# Reshaping a minibinder against a YdhG-like protein

The starting design is an 83-residue helical minibinder, set against the loops and neighboring strands of a YdhG-like domain-containing protein from Microbacterium.

Target sequence: MTPDAVAVYLDGVPEPTRTALSELCRIIAGSDRRVRGEIKWNAPSFTIDDHFATTGLVKDGDIRLVLHTGARRRGEKRTLVIDDPDGLLEWKDADRAVAVFRSAEDVRAHEEALRAILSEWIAQTQRLTS

Starting binder: SARNLSPAEKRAYRAEIRRLLGRETLSDAEVRRLISLMVALLDDDKRAELENAARVASPQNIFKALKSEAHRSFHEQIFEPND

Binder residues L50 and A53 in helix 3, I62, A65 and L66 in helix 4, H71 in a loop and F74 in helix 5 gather around the target's loop tryptophan, W41. Binder N61 and K64 meet target N42 next door, while binder residues 55 to 58 make hydrogen bonds involving backbone atoms with target R96, R64 and L57.

Every structure and outcome here comes from computational prediction, not from an assay. Each step applies a few swaps to the template, meaning the best design so far. Residues belong to the binder unless marked as the target's.

## Step 1: S58→H, A65→E, L66→V

Loop residue S58 hydrogen-bonds to the backbone of target L57, while A65 and L66 rest against target W41. The interface after these swaps is predicted to be far less stable, and no reliable pose emerges. A charge and a shorter side chain beside the tryptophan could both spoil its nonpolar surroundings. The starting design remains the template.

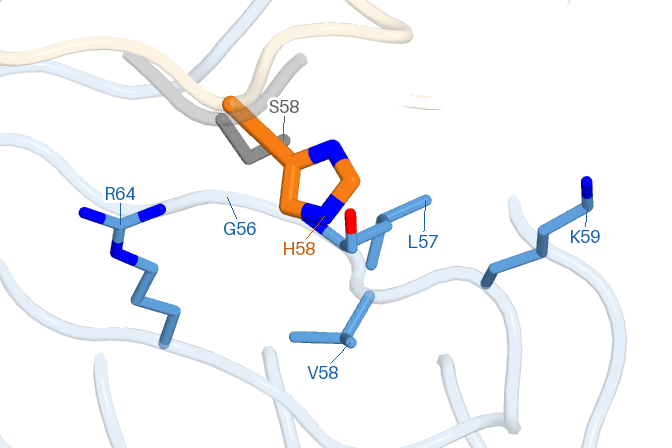
S58→H near target L57 and R64, with the old side chain in gray, the new one in orange and target residues in blue. Only one of the repeated predictions is pictured each time, with dashes for its possible hydrogen bonds; the text counts only contacts that most of the models share.

## Step 2: N52→Y, A53→F, V56→D

In helix 3, N52 touches target A71, A53 touches target W41, and V56 lies against target H68 while its backbone bonds to target R64. With these swaps, predicted binding weakens sharply and the binder's placement becomes uncertain. Phenylalanine may crowd the tryptophan, or aspartate may suit the valine's site poorly, but the effects cannot be separated.

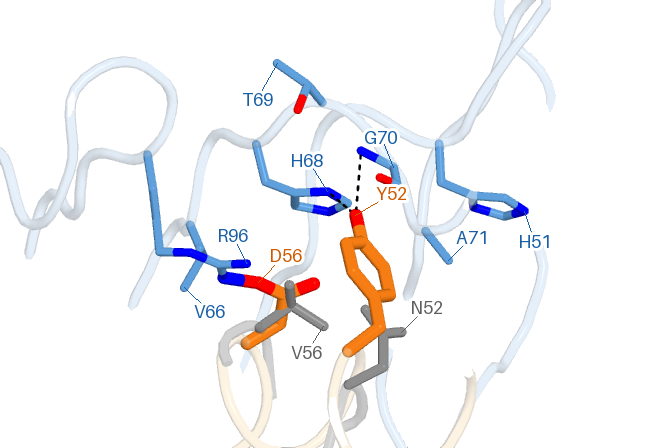
V56→D and N52→Y with target V66, H68, G70 and A71.

## Step 3: N61→H, I62→Q

N61 hydrogen-bonds to target Y9 and the backbones of target N42 and L57, and I62 leans on target W41. The variant's predicted affinity comes out far behind the template's, with no dependable pose. Histidine may not fit the asparagine's bonding network, and glutamine brings a polar amide to a greasy contact.

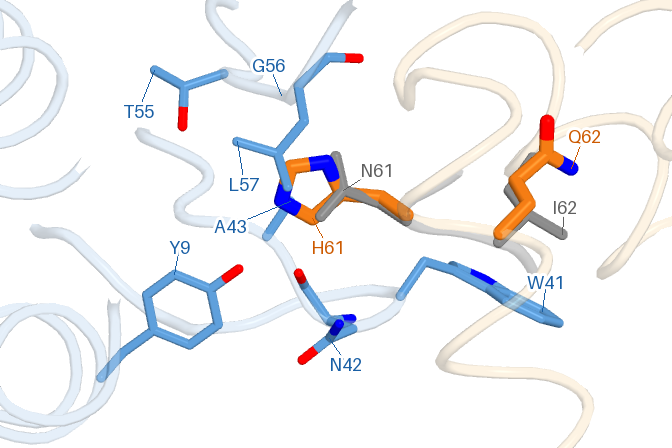
N61→H and I62→Q laid onto the earlier pose, near target Y9, W41 and N42.

## Step 4: N61→D, A70→K

N61 holds that same network, while loop residue A70 has no steady contact. These swaps favor binding in the prediction, and the variant becomes the template.

D61 touches and hydrogen-bonds to target N42, and K70 grazes target I39. The bonds from position 61 to target Y9 and L57 disappear, as do those made by A57 and S58. Aspartate keeps asparagine's size and is a good acceptor, which may suit target N42, but the contacts do not readily explain the gain or assign it to either swap.

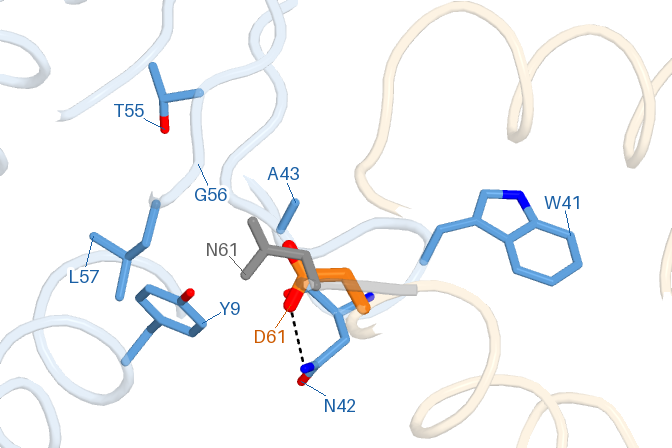
N61→D among target Y9, W41, N42 and L57.

## Step 5: N52→D, I62→K

N52 sits against target A71 and I62 against target W41. The modelled interface is much less stable after the swaps, and the binder finds no convincing position. Lysine at 62 is a plausible cause, since it puts a charge in the nonpolar cluster, although the aspartate may contribute.

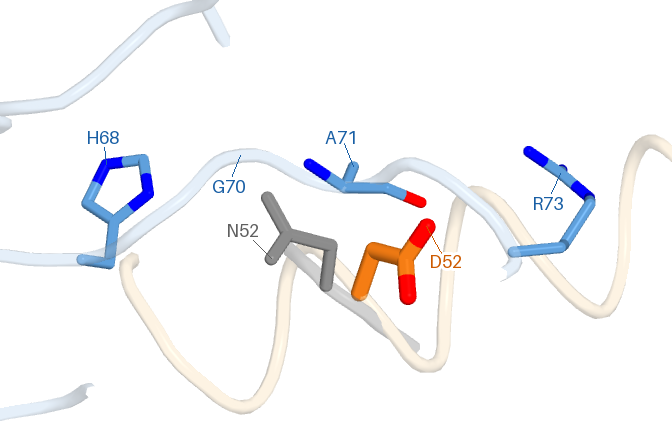
N52→D beside target H68, G70, A71 and R73.

## Step 6: N52→D, V56→E, D61→N

N52 touches target A71, and D61 bonds to target N42. In this template, V56 nestles against target T54, V66 and H68, its backbone bonded to target R64. With these swaps, computed binding falls steeply and no trustworthy pose remains. The starting design already carries N61, so suspicion falls more on the new acids, especially glutamate in the valine's snug site.

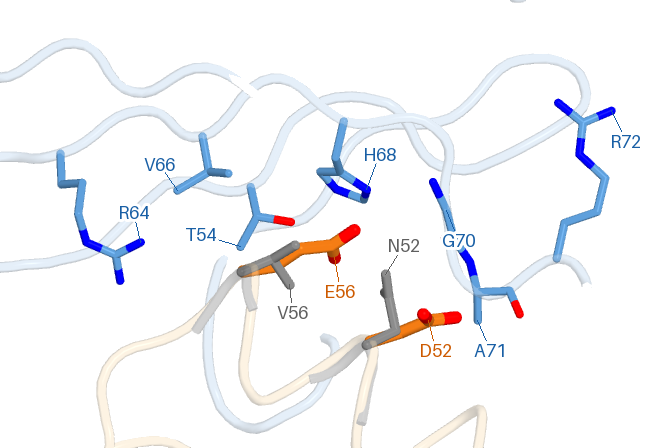
V56→E and N52→D laid onto the earlier pose, near target T54, V66, H68 and A71.

## Step 7: D45→E, A57→L, A65→L

D45 in helix 3 brushes target R73, loop residue A57 brushes target W41 and R64, and A65 sits against the tryptophan. Set against the template, predicted affinity comes out far behind, and the pose is unresolved. With step 1, this hints that position 65 has little room, even for a nonpolar side chain, though neither step isolates it.

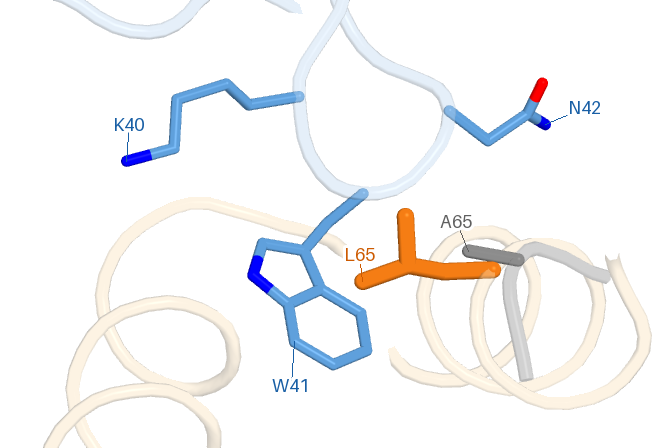
A65→L laid onto the earlier pose, beside target K40, W41 and N42.

## Step 8: A53→K, L66→F, F74→K

All three original residues line the site for target W41. Replacing them strongly disfavors predicted binding, leaving no credible arrangement of the complex. Two lysines and a bulkier ring probably disrupt both the shape and the nonpolar character of the pocket.

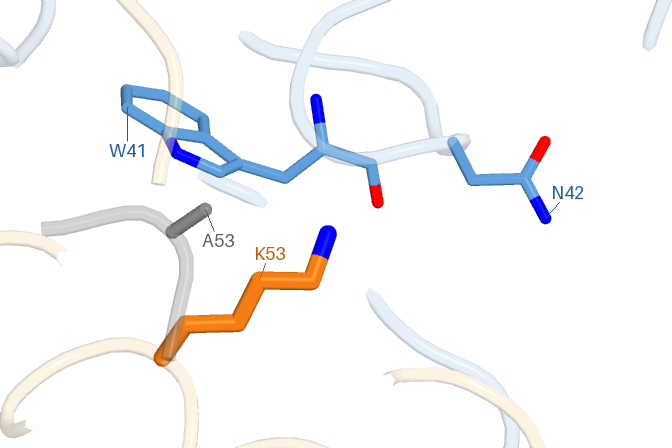
A53→K next to target W41 and N42.

## Step 9: A53→V, A57→D, K70→Y

A53 contacts target W41, A57 lightly meets target W41 and R64, and K70 skims target I39. The interface is expected to be far less stable, and the binder cannot be placed reliably. Even valine may be too large at 53, and its branching is less suited to a helix, but the loop swaps could also be responsible.

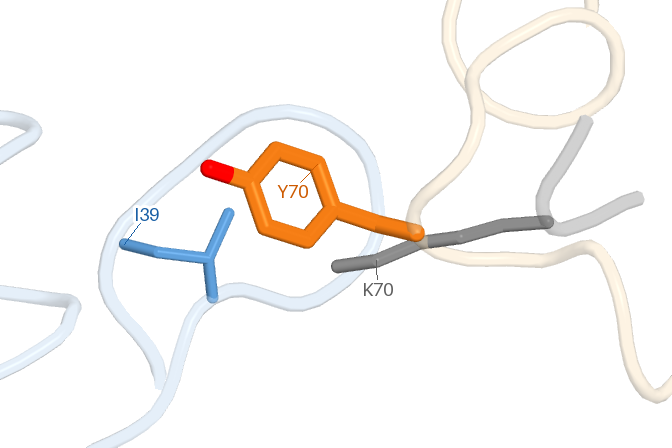
K70→Y near target I39.

## Step 10: A53→K, R55→E, K64→D

A53 meets target W41, and K64 meets target N42. R55 lies along target R96, close to the positive charges of both that residue and target R74. With these swaps, predicted binding weakens greatly and the pose is lost. Any relief of repulsion at 55 may be outweighed by lysine crowding the tryptophan or by the shorter, acidic residue at 64.

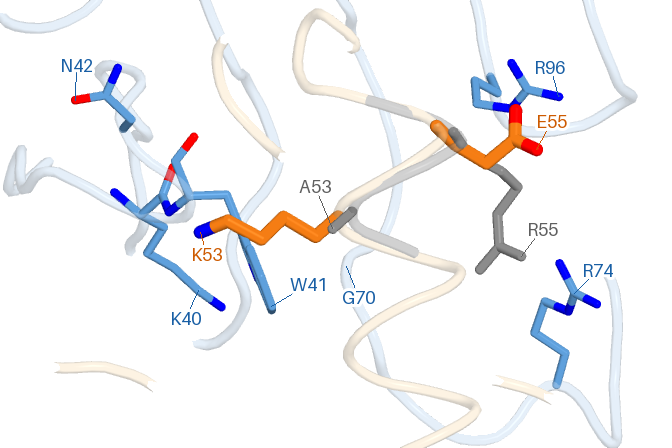
R55→E and A53→K laid onto the earlier pose, with target W41, R74 and R96.

## Step 11: N52→T, R55→E

N52 touches target A71, and R55 rests on target R96 despite their like charges. The variant's computed affinity comes out behind, so the template from step 4 stands.

The binder shifts. E55 forms a salt bridge with target R64 and touches target V66, while T52 settles against target T54, V66 and H68. E51 pairs with target R96 and E49 bonds to target W41, but V56 leaves target H68 and K64 leaves target N42. The new charge pairs apparently do not repay the displaced packing.

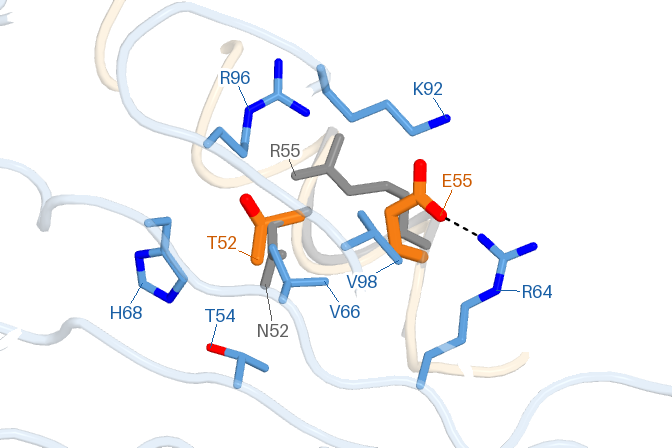
R55→E and N52→T, with the old binder laid onto the new pose near target T54, R64, V66 and H68.

## Step 12: R55→K, K64→Y

R55 is still near target R74 and R96, and K64 in helix 4 lies against target N42. This pair of swaps favors modelled binding and is carried forward as the new template.

K55 keeps the contact with target R96 without the close approach of like charges, and Y64 takes over the contact with target N42. Elsewhere, E49 gains a salt bridge to target K40, and N52 bonds to the backbone of target G70. Less repulsion or a broader ring surface against the asparagine could each help.

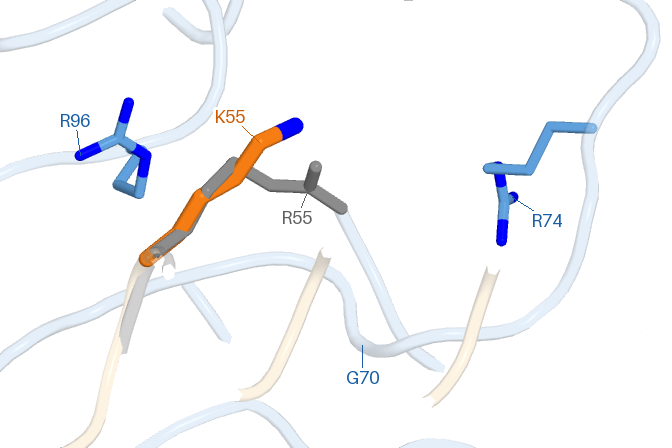
R55→K near target G70, R74 and R96.

## Step 13: K55→Q, S58→W

K55 touches target R96, while S58 now has no lasting contact. The predicted interface is less stable after the swaps, and they are dropped.

Q55 still meets target R96, but W58 only grazes target L57 and R64. E49 moves from target W41 to target A71, N52 bonds to target H68, and the V56 backbone bonds to target R64. The large ring seems to add little, and lost contact with the target's tryptophan may be the cost.

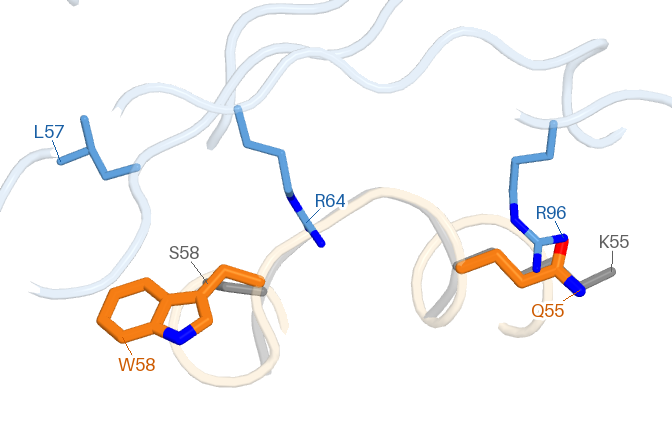
K55→Q and S58→W with target L57, R64 and R96.

## Step 14: D45→I, L50→V

D45 makes no steady contact in this template, and L50 presses against target W41. With these swaps, predicted binding weakens markedly.

I45 stays clear of the target, and V50 still reaches the tryptophan. However, E49 loses target K40 and W41, and N52 loses its bond to target G70, with only a V56 backbone bond to target R64 gained. Two branched residues that form helices less readily may unsettle helix 3, or valine may simply fill less of the pocket.

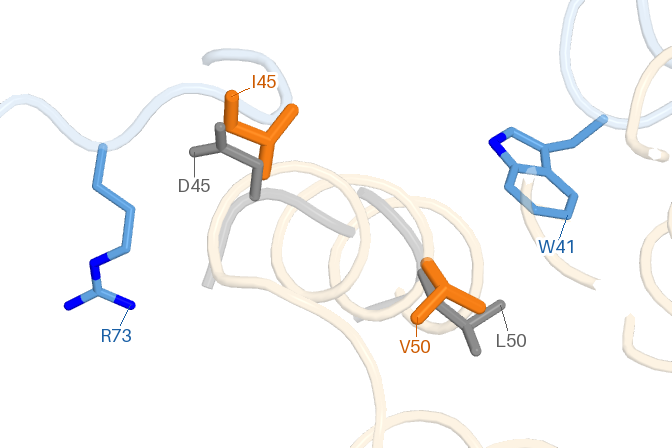
L50→V and D45→I with target W41 and R73.

## Step 15: A53→M, V56→S, Y64→N

A53 touches target W41, V56 fits against target T54, V66 and H68, and Y64 covers target N42. Expected affinity comes out far behind the template's, without a settled pose. The swaps add bulk at a seemingly tight spot and remove packing surface from two others, and any of these could hurt.

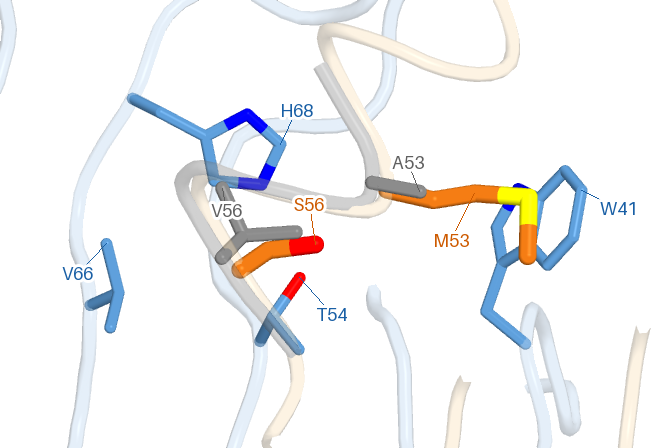
V56→S and A53→M laid onto the earlier pose, near target W41, T54, V66 and H68.

## Step 16: D44→N, E49→P

D44 makes glancing contact with target R73, while E49 pairs with target K40 and touches target W41. These swaps within helix 3 heavily disfavor computed binding, and no firm pose results. Proline is the likelier cause, as it removes the salt bridge and lacks the backbone NH that a helix needs.

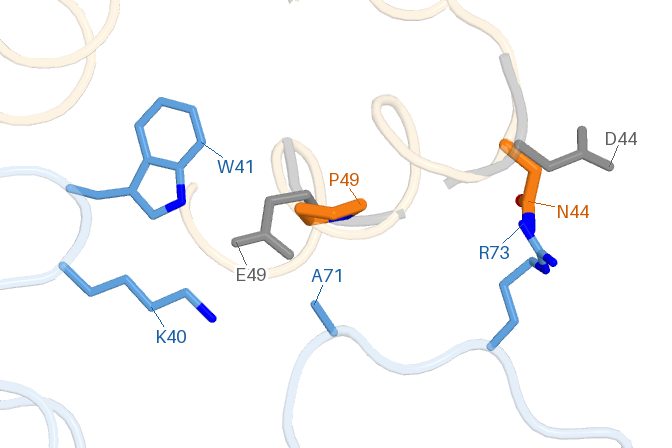
E49→P and D44→N laid onto the earlier pose, near target K40, W41 and R73.

## Step 17: E49→D, N52→Y, K55→R

E49 engages target K40 and W41, N52 bonds to target G70 and touches target A71, and K55 meets target R96. The interface after these swaps is predicted to be more stable, and the variant becomes the template.

D49 gives up the salt bridge but touches and hydrogen-bonds to target W41. Y52 spreads across target K40, W41, H68, G70 and A71. R55 adds a backbone hydrogen bond with target R96, while V56 loses touch with target V66. The tyrosine's reach across two target loops is an attractive explanation, though it is not isolated. Its presence here suggests that the loss in step 2 arose from the accompanying swaps or the different template.

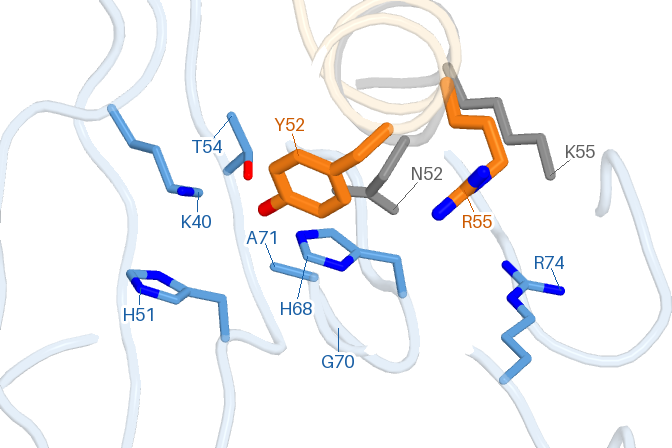
N52→Y and K55→R with target K40, H68, G70, A71 and R74.

## Step 18: A53→M, I62→T

A53 and I62 both border target W41. With these swaps, modelled binding drops sharply and the binder's position is no longer well defined. Methionine may overfill one part of the pocket while the smaller, more polar threonine underfills another.

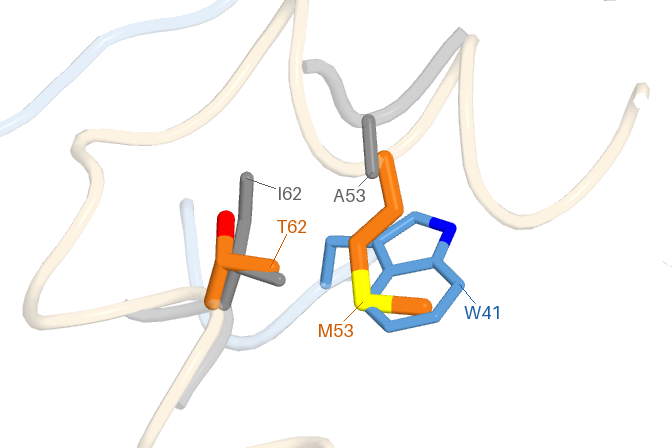
A53→M and I62→T laid onto the earlier pose, beside target W41.

## Step 19: R55→K, I62→M, F74→L

R55 touches and bonds to target R96, while I62 and F74 flank target W41. Predicted affinity comes out far behind, no secure pose appears, and the template stays. Lysine at 55 was tolerated in step 12, so the pocket swaps are more suspect. Both remain nonpolar, suggesting that shape matters here too.

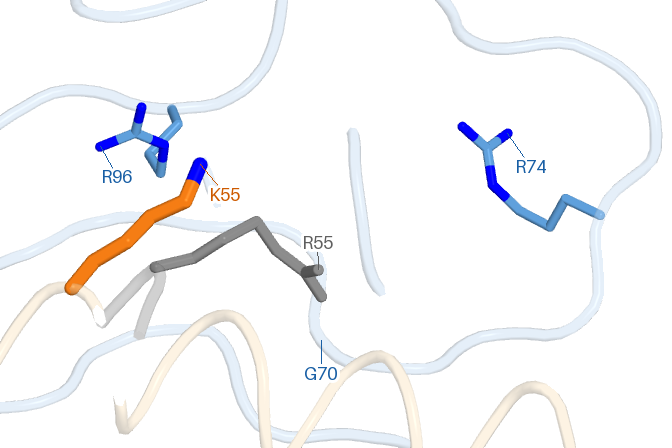
R55→K beside target G70, R74 and R96.

## The final design

The best design is the one from step 17, with a confidently modelled interface and predicted binding far better than at the start. It carries E49→D, N52→Y, N61→D, K64→Y and A70→K, with position 55 back at arginine.

Final binder: SARNLSPAEKRAYRAEIRRLLGRETLSDAEVRRLISLMVALLDDDKRADLEYAARVASPQDIFYALKSEKHRSFHEQIFEPND

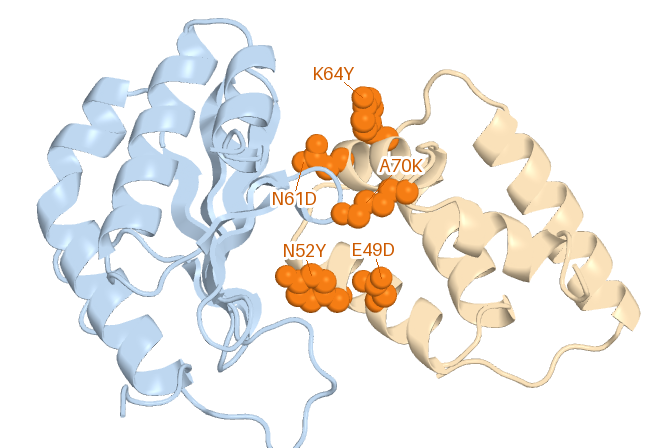
The final complex, with the target in pale blue, the binder in pale orange and side chains that differ from the start as orange spheres.

## What this target wants

The predictions favor a close-fitting, largely nonpolar pocket around target W41, built from L50, A53, I62, A65, L66, H71 and F74. They favor alanine at 53 and 65, the original hydrophobic shapes at 50, 62, 66 and 74, and a compact valine at 56 against target T54 and H68. Every variant that altered one of these positions fared far worse, although always with other swaps present.

The predicted gains come around the rim, also in combination: aspartate at 49 bonding to target W41, tyrosine at 52 spanning the target loops, and aspartate at 61 with tyrosine at 64 against target N42. Position 55 accommodates arginine or lysine along target R96.

The predictions argue against charge or extra bulk inside the pocket, polar replacements at 56, proline within helix 3, and new salt bridges that come at the expense of existing packing.